Mutating a nanobody against the cold-shock protein CspA

The target is CspA, a cold-shock DNA-binding domain-containing protein from Nitrososphaerota. Every structure and outcome here is a computer prediction, and none comes from an experiment.

Target sequence: MPNFCMILSLYAQLMVYTWCFLRNFNMETGTVKWFNQRKGFGFIEREGEAKDLFVHQTEVEGNIRDGDKVEFDIGESEKGPNATKVKRVE

Starting nanobody (both chains are numbered sequentially): QVQLQESGGGLVQAGGSLRLSCAASGNTSGILYMGWYRQAPGKERELVAGINSDGSIDYADSVKGRFTISRDNAKNTVYLQMNSLKPEDTAVYYCAVDVLLAGDERGYYIYWGQGTQVTVSS

Here is the predicted structure of the unmutated complex.
């Protein structure tokens, strides 16, 4: 018979896996409001959000331009929330 | 709030040099970019040179090799060394800073200096 500790550990792993999976399914999307290529930063607008999300060129995979659709994670910085792992959606 | 103190403009003969200074004070922790812009009569304001907070530097093509931008991070001061000046460089030069503020006033702001005239005579 499987021991109780082994079953509980598997359940705990499934709970963590499910939570991580659901969180990854909720990756954020938005539209590049503007991105200044020379200055190396810009903002992403999101439907239903009052405030635009800051993005720095070091967090961009590839290139982005004004009006591009992008996907990203939400990060935290000392200046507030920012976009991370930003990439264009085709 | 960010306050900018500009200095260093004036009249110079073609081929000469000038050095502009711009010191930022106030809430400077959120500065993203410090730069120099210029506006000649009848023209739109254009970026001349700028420094990102990550240290990367950009120049307008028309000034590459002649102008050098630098920053003193301890003083939040940006400098523009302008060499081999041409009459075409005649303009009002503006210092500006891009700032991302946190907290209750969170947002993106640009603060501008009043501008300093640079006149290059032929």
């Amino acid at each position: 018979m499987p021991n109780f500790c082994m079953i509980l550990s598997l359940y705990a792993q499934l709970m963590v896996y499910t939570w991580c999976f659901l969180r990854n399914f909720n990756m954020e999307t938005g539209t590049v409001k503007w991105f200044n290529q020379r200055k190396g930063f810009g903002f992403i607008e999101r439907e239903g959000e009052a405030k635009d999300l800051f993005v720095h060129q070091t967090e961009v995979e590839g290139n982005i331009r004004d009006g591009d659709k992008v996907e990203f994670d939400i990060g935290e910085s000392e200046k507030g929330p920012n976009a991370t792992k930003v990439k264009r959606v085709e | 709030q960010v306050q900018l103190q500009e200095s260093g403009g004036g009249l110079v003969q073609a081929g000469g040099s000038l050095r502009l200074s711009c010191a930022a004070s106030g809430n400077t922790s959120g500065i993203l970019y410090m730069g120099w812009y210029r506006q000649a009569p009848g023209k739109e304001r254009e970026l001349v040179a700028g420094i990102n907070s990550d240290g990367s530097i950009d120049y307008a093509d028309s000034v590459k090799g002649r102008f050098t931008i630098s920053r003193d991070n301890a003083k939040n001061t940006v400098y523009l060394q302008m060499n081999s000046l041409k009459p075409e460089d005649t303009a009002v030069y503006y210092c500006a800073v891009d700032v991302l503020l946190a907290g209750d006033e969170r947002g993106y702001y640009i603060y501008w200096g009043q501008g300093t005239q640079v006149t290059v005579s032929s």

1. Q: In the nanobody's CDR2, D58 lies against target R38 and forms a salt bridge with it. What does D58→F do?
A: Predicted affinity rises. F58 rests against R38, while the salt bridge and a hydrogen bond from the nanobody's Y59 backbone to R38 disappear. An aromatic face can suit arginine's flat, charged end, and may be worth more here than an exposed ion pair. This candidate becomes the parent sequence.

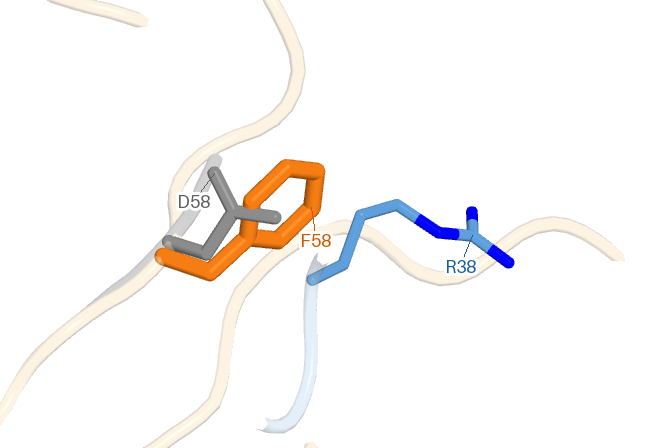
D58→F beside target R38, with the old side chain in gray, the new one in orange and target residues in blue. These views use one predicted model apiece and draw its polar contacts as dashes; the text follows the consensus of the predictions, so the two can differ.

2. Q: Y33 in CDR1 sits against target K39 and F41. How does Y33→E fare?
A: It is predicted to destabilize the complex greatly, and is dropped. E33 forms salt bridges with target R38 and K39, but the nanobody repositions, and its L32 loses touch with target F54 and K79. Charge pairing apparently cannot replace the ring's broad contact.

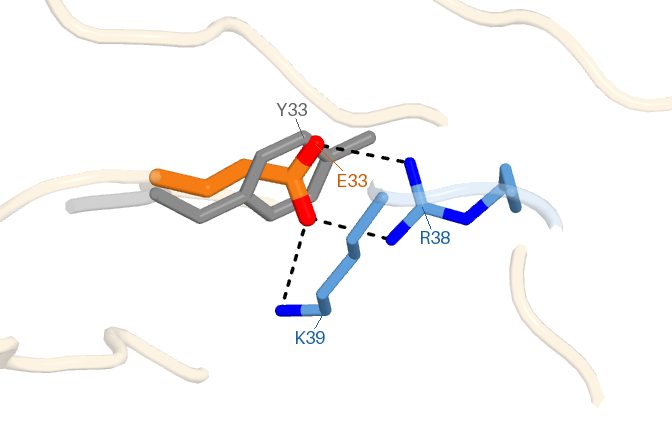
Y33→E with target R38 and K39, the two nanobodies superimposed.

3. Q: N52 in CDR2 hydrogen-bonds to target H56 and the K39 backbone. In CDR3, D98 touches target F41 and forms a salt bridge with K39, while L100 contacts F43, F54 and K79. What follows from N52→D, D98→Y and L100→W together?
A: The set is predicted to be very damaging, and the parent sequence stands. No reliable binding arrangement emerges. Removing the salt bridge or crowding the interface with larger rings could be responsible, but the effects cannot be separated.

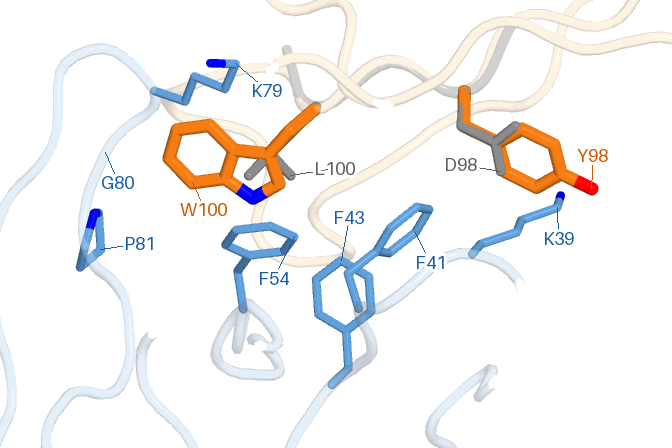
L100→W and D98→Y near target K39, F41, F43, F54 and K79.

4. Q: G30 in CDR1 grazes target K79, and Y33 lies against target K39 and F41. D54 in CDR2 touches target H56 and hydrogen-bonds to Q57. What about G30→S, Y33→N and D54→G?
A: Predicted affinity falls steeply, and the model cannot place the nanobody with confidence. Losing the Y33 ring is a plausible cause, given candidate 2, though the other mutations may contribute. None is kept.

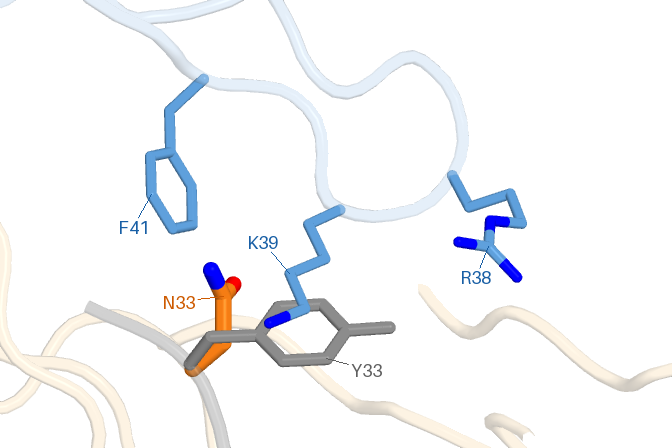
Y33→N near target R38, K39 and F41.

5. Q: Suppose the only mutation is D54→Y, replacing the aspartate that contacts target H56 and Q57. What happens?
A: This is predicted to weaken binding, so the parent sequence stays. Y54 still lies against H56, but the hydrogen bond to Q57 goes, and the nanobody's L100 loses contact with target K79. The large ring may fit awkwardly at this edge of the site.

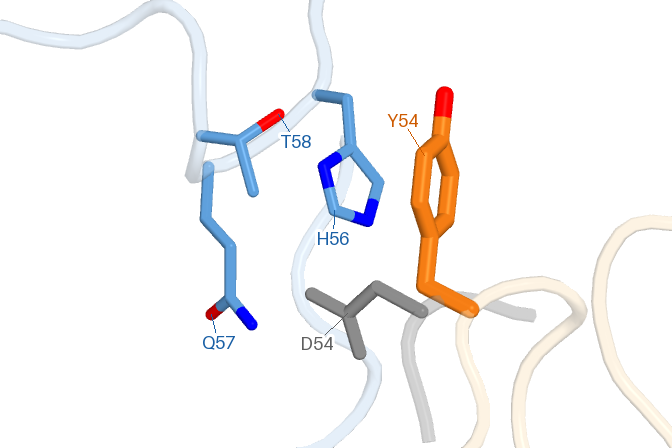
D54→Y beside target H56, Q57 and T58.

6. Q: D54 and its CDR2 neighbor S56 both hydrogen-bond to target Q57, while R106 in CDR3 brushes target K51. What comes of D54→V, S56→G and R106→Q?
A: The combination is predicted to be advantageous and becomes the parent sequence. V54 only skims target H56, Q57 and T58, G56 has no lasting contact, and Q106 hydrogen-bonds to K51. The nanobody's N52 moves its backbone hydrogen bond from target K39 to R38, and its S53 gains one to target H56. CDR2 may be settling more comfortably, and removing a positive charge near K51 may help, but no mutation can be credited alone.

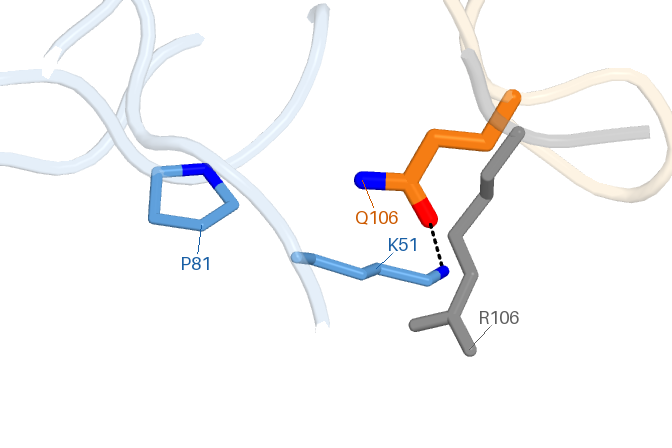
R106→Q with target K51 and P81.

7. Q: F58 rests against target R38. What is the effect of F58→Q?
A: The mutation is predicted to be very harmful and is discarded. Q58 hydrogen-bonds to target E49 instead. The nanobody's framework residue L47 also leaves R38, and its Q106 loses the bond to target K51. Glutamine offers neither phenylalanine's ring nor aspartate's charge, which may explain why it fails to hold the arginine.

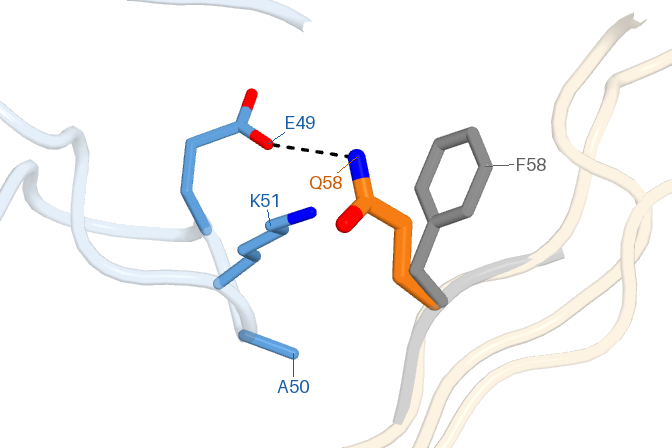
F58→Q with target E49, A50 and K51, the two nanobodies superimposed.

8. Q: In CDR3, A102 touches target K79, Q106 hydrogen-bonds to target K51, and Y108 lies against target W34, F41 and F43. How do A102→P, Q106→Y and Y108→V perform?
A: Together they are predicted to strengthen binding, and all pass into the parent sequence. P102 keeps the K79 contact. Y106 lies along target G80 and P81 and hydrogen-bonds to the backbone of F54 and P81, while V108 nestles against F41, F43 and F54. Tyrosine may anchor the loop, valine may fit the aromatic patch snugly, and proline may add stiffness, though their shares are unknown.

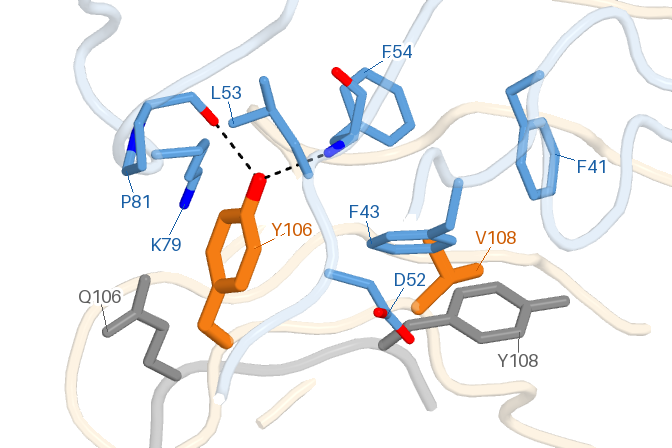
Q106→Y and Y108→V among target F41, F43, F54 and P81.

9. Q: F58 contacts target R38, Y106 engages the target's F54 backbone, G80 and P81, and V108 meets target F41, F43 and F54. What do F58→D, Y106→G and V108→Y do?
A: Predicted affinity falls, and the parent sequence is retained. D58 restores the R38 salt bridge and Y108 reaches target W34 again, but G106 makes no lasting contact. New hydrogen bonds from the CDR3 backbone to target K51 evidently do not compensate. Aspartate at 58 was already less favored than phenylalanine, so losing Y106 need not be the whole explanation.

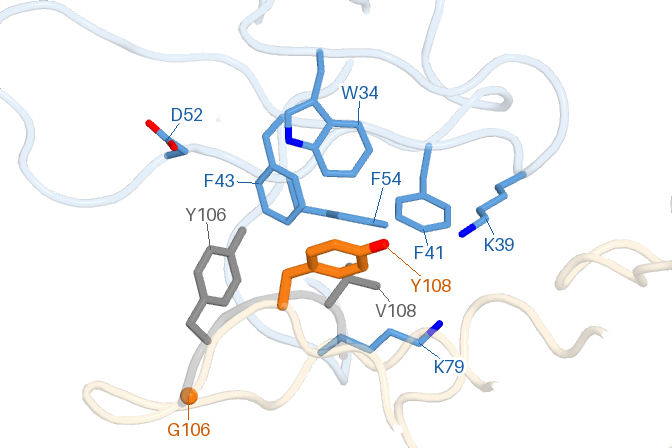
V108→Y and Y106→G near target W34, F41, F43 and F54.

10. Q: In CDR1, L32 lies against target F41 and F54, and Y33 now contacts target R38 and K39. L101 in CDR3 just reaches target K79. What results from L32→I, Y33→R and L101→I?
A: They are predicted to destabilize the complex severely, leaving no dependable model of it, and are set aside. Arginine at 33 would bring positive charge toward R38 and K39, so repulsion is a reasonable suspect. The isoleucines' effects remain unresolved.

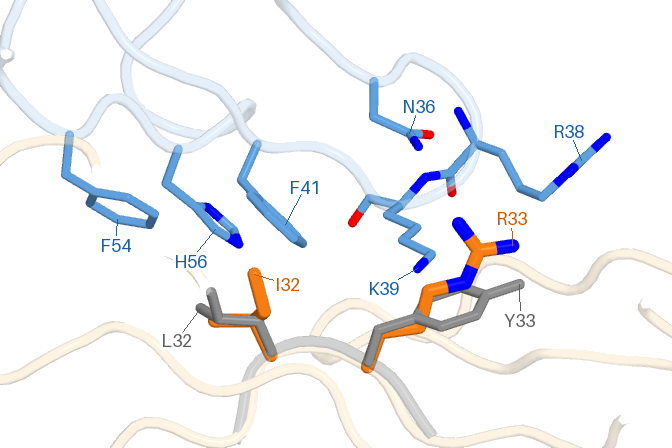
Y33→R and L32→I near target R38, K39, F41 and F54.

11. Q: G30 and L101 each graze target K79, and V54 skims target H56, Q57 and T58. What about G30→V, V54→R and L101→V?
A: A large drop in affinity is predicted, so the parent sequence is unchanged. V30 lies against K79 and R54 against H56 and T58, while V101 has no lasting contact. The nanobody's S29 loses its hydrogen bond to K79. Valine at 30 may disturb CDR1, but the contacts do not clearly account for so large a loss.

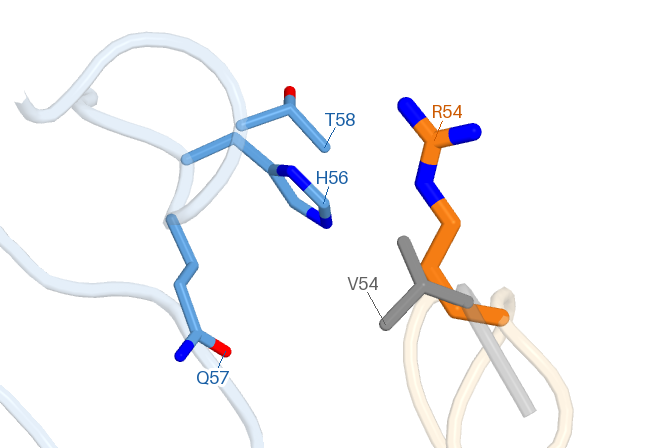
V54→R beside target H56, Q57 and T58.

12. Q: Y33 touches target R38 and K39, D98 pairs with K39 and touches F41, and P102 meets target K79. How does the candidate with Y33→Q, D98→S and P102→Y fare?
A: It is predicted to be highly damaging and is not kept. The nanobody finds no convincing placement. Target K39 would lose both a neighboring ring and a countercharge, a likely cost, although replacing the proline may matter too.

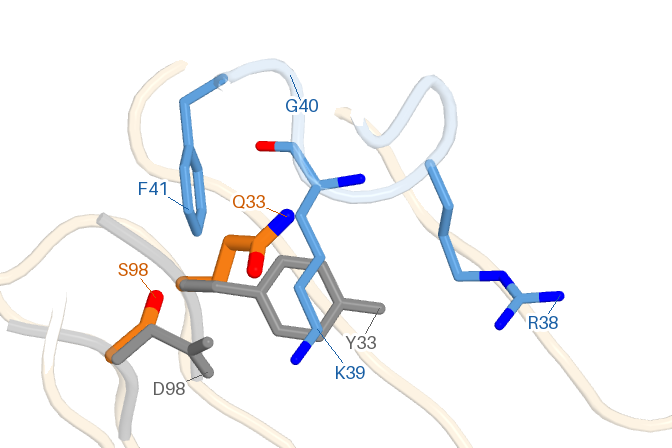
Y33→Q and D98→S near target R38, K39, G40 and F41.

13. Q: V54 makes only light contact with target H56, Q57 and T58. What does V54→S do by itself?
A: Predicted affinity falls sharply, with no trustworthy bound structure, so valine stays. Its sparse contacts do not explain this. The compact, branched side chain may help shape CDR2 in this sequence.

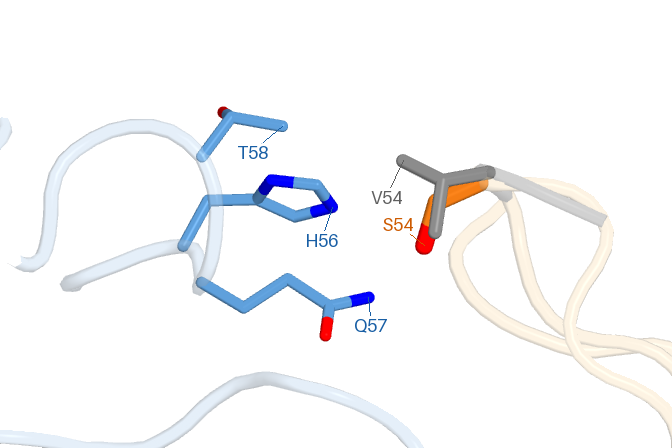
V54→S near target H56, Q57 and T58.

14. Q: N52 hydrogen-bonds to the target's R38 backbone and touches K39. Y106 engages the target's F54 backbone, G80 and P81, and G107 brushes target F43. What follows from N52→Q, Y106→Q and G107→L?
A: The set is predicted to weaken binding greatly and is dropped. The nanobody sits differently, and its S53 loses the hydrogen bond to target H56. Q52 keeps the old contacts and adds a bond to target Q57, but Q106 and L107 only graze F43. Losing the tyrosine's backbone bonds is one likely contributor.

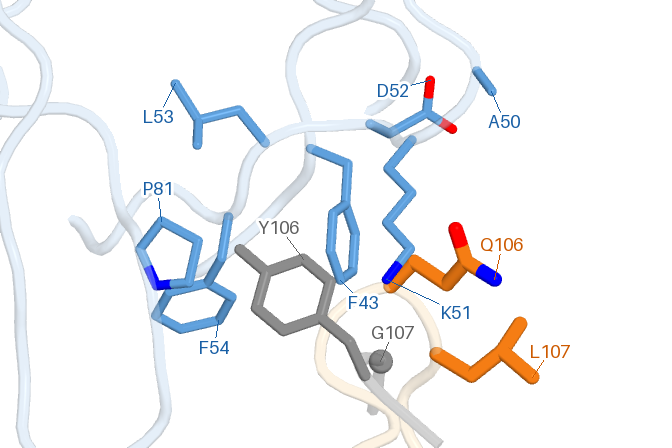
Y106→Q and G107→L near target F43, F54 and P81.

15. Q: T28 in CDR1 has no regular contact with the target, V54 skims target H56, Q57 and T58, and V108 meets target F41, F43 and F54. What comes of T28→I, V54→D and V108→Y?
A: These mutations are predicted to be very harmful, and the parent sequence holds. The model yields no credible complex, although D54 and Y108 both belonged to the starting nanobody. They may no longer suit the altered loops, or I28 may interfere.

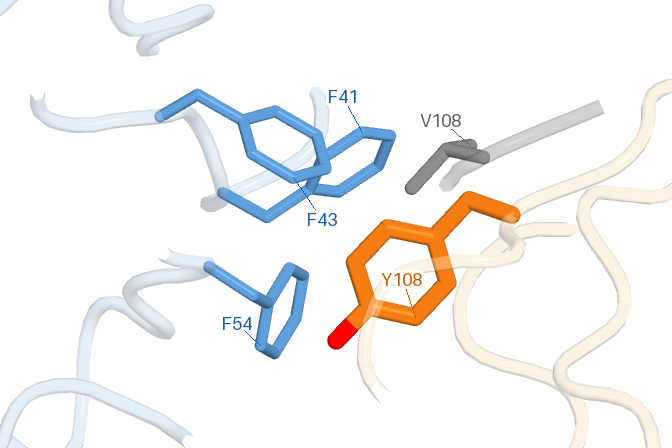
V108→Y near target F41, F43 and F54.

16. Q: L100 lies against target F54 and K79, while G30 and L101 lightly touch K79. What is the effect of G30→F, L100→G and L101→I?
A: The complex is predicted to be strongly destabilized, and the mutations are discarded. F30 rests against K79, but G100 and I101 make no lasting contact. The nanobody's S29 loses its hydrogen bond to K79, and its Y106 loses those to the target backbone. Removing the leucine at 100 may leave a gap that lets CDR3 slip, though this is not tested alone.

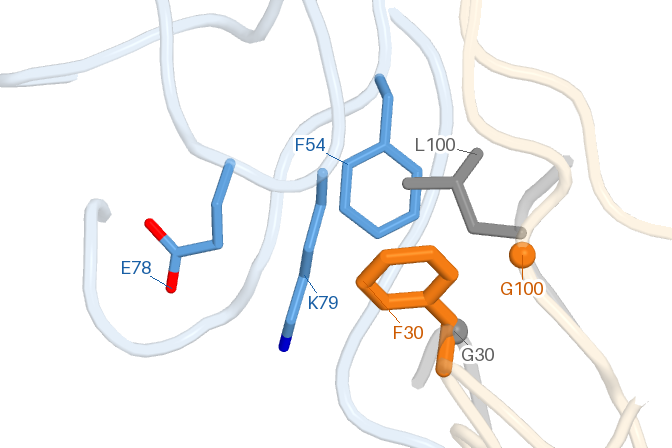
L100→G and G30→F near target F54, E78 and K79.

The best design overall is candidate 8, which differs from the start by D54→V, S56→G, D58→F, A102→P, R106→Y and Y108→V. Its predicted binding is far stronger than the starting nanobody's, and its interface is modelled with confidence.

Final sequence: QVQLQESGGGLVQAGGSLRLSCAASGNTSGILYMGWYRQAPGKERELVAGINSVGGIFYADSVKGRFTISRDNAKNTVYLQMNSLKPEDTAVYYCAVDVLLPGDEYGVYIYWGQGTQVTVSS

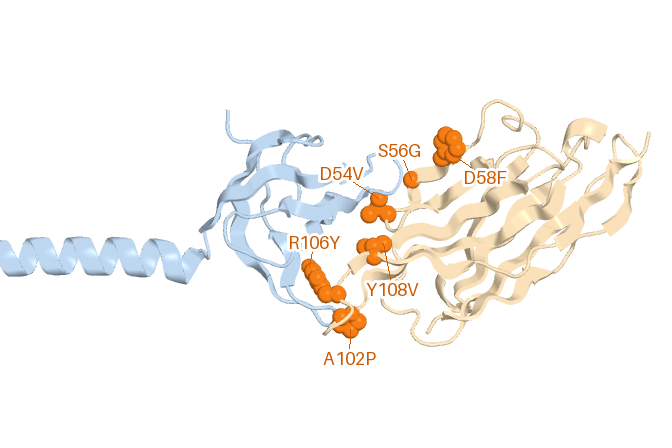
The whole final complex, with the target in pale blue, the nanobody in pale orange and side chains that differ from the start as orange spheres.

For the target's aromatic patch of F41, F43 and F54, the predictions favor aliphatic side chains, supplied by nanobody L32, L100 and V108. Beside it they favor a tyrosine at 106 that reaches the target's F54 and P81 backbone, with nanobody P102 and S29 meeting target K79. These preferences rest on combined mutations and modelled contacts.

Around target R38 and K39, the predictions favor aromatic rings at nanobody positions 33 and 58, where single mutations give the clearest evidence. The best design also keeps D98 as a countercharge for K39, N52 bonded to the R38 backbone and S53 bonded to target H56. Nearby, at nanobody position 54, valine is favored over serine despite its slight contact.

The predictions argue against replacing those rings with polar or charged side chains, even when a salt bridge results. They also disfavor tyrosine at nanobody position 54 and, less certainly, arginine there or bulk at position 30.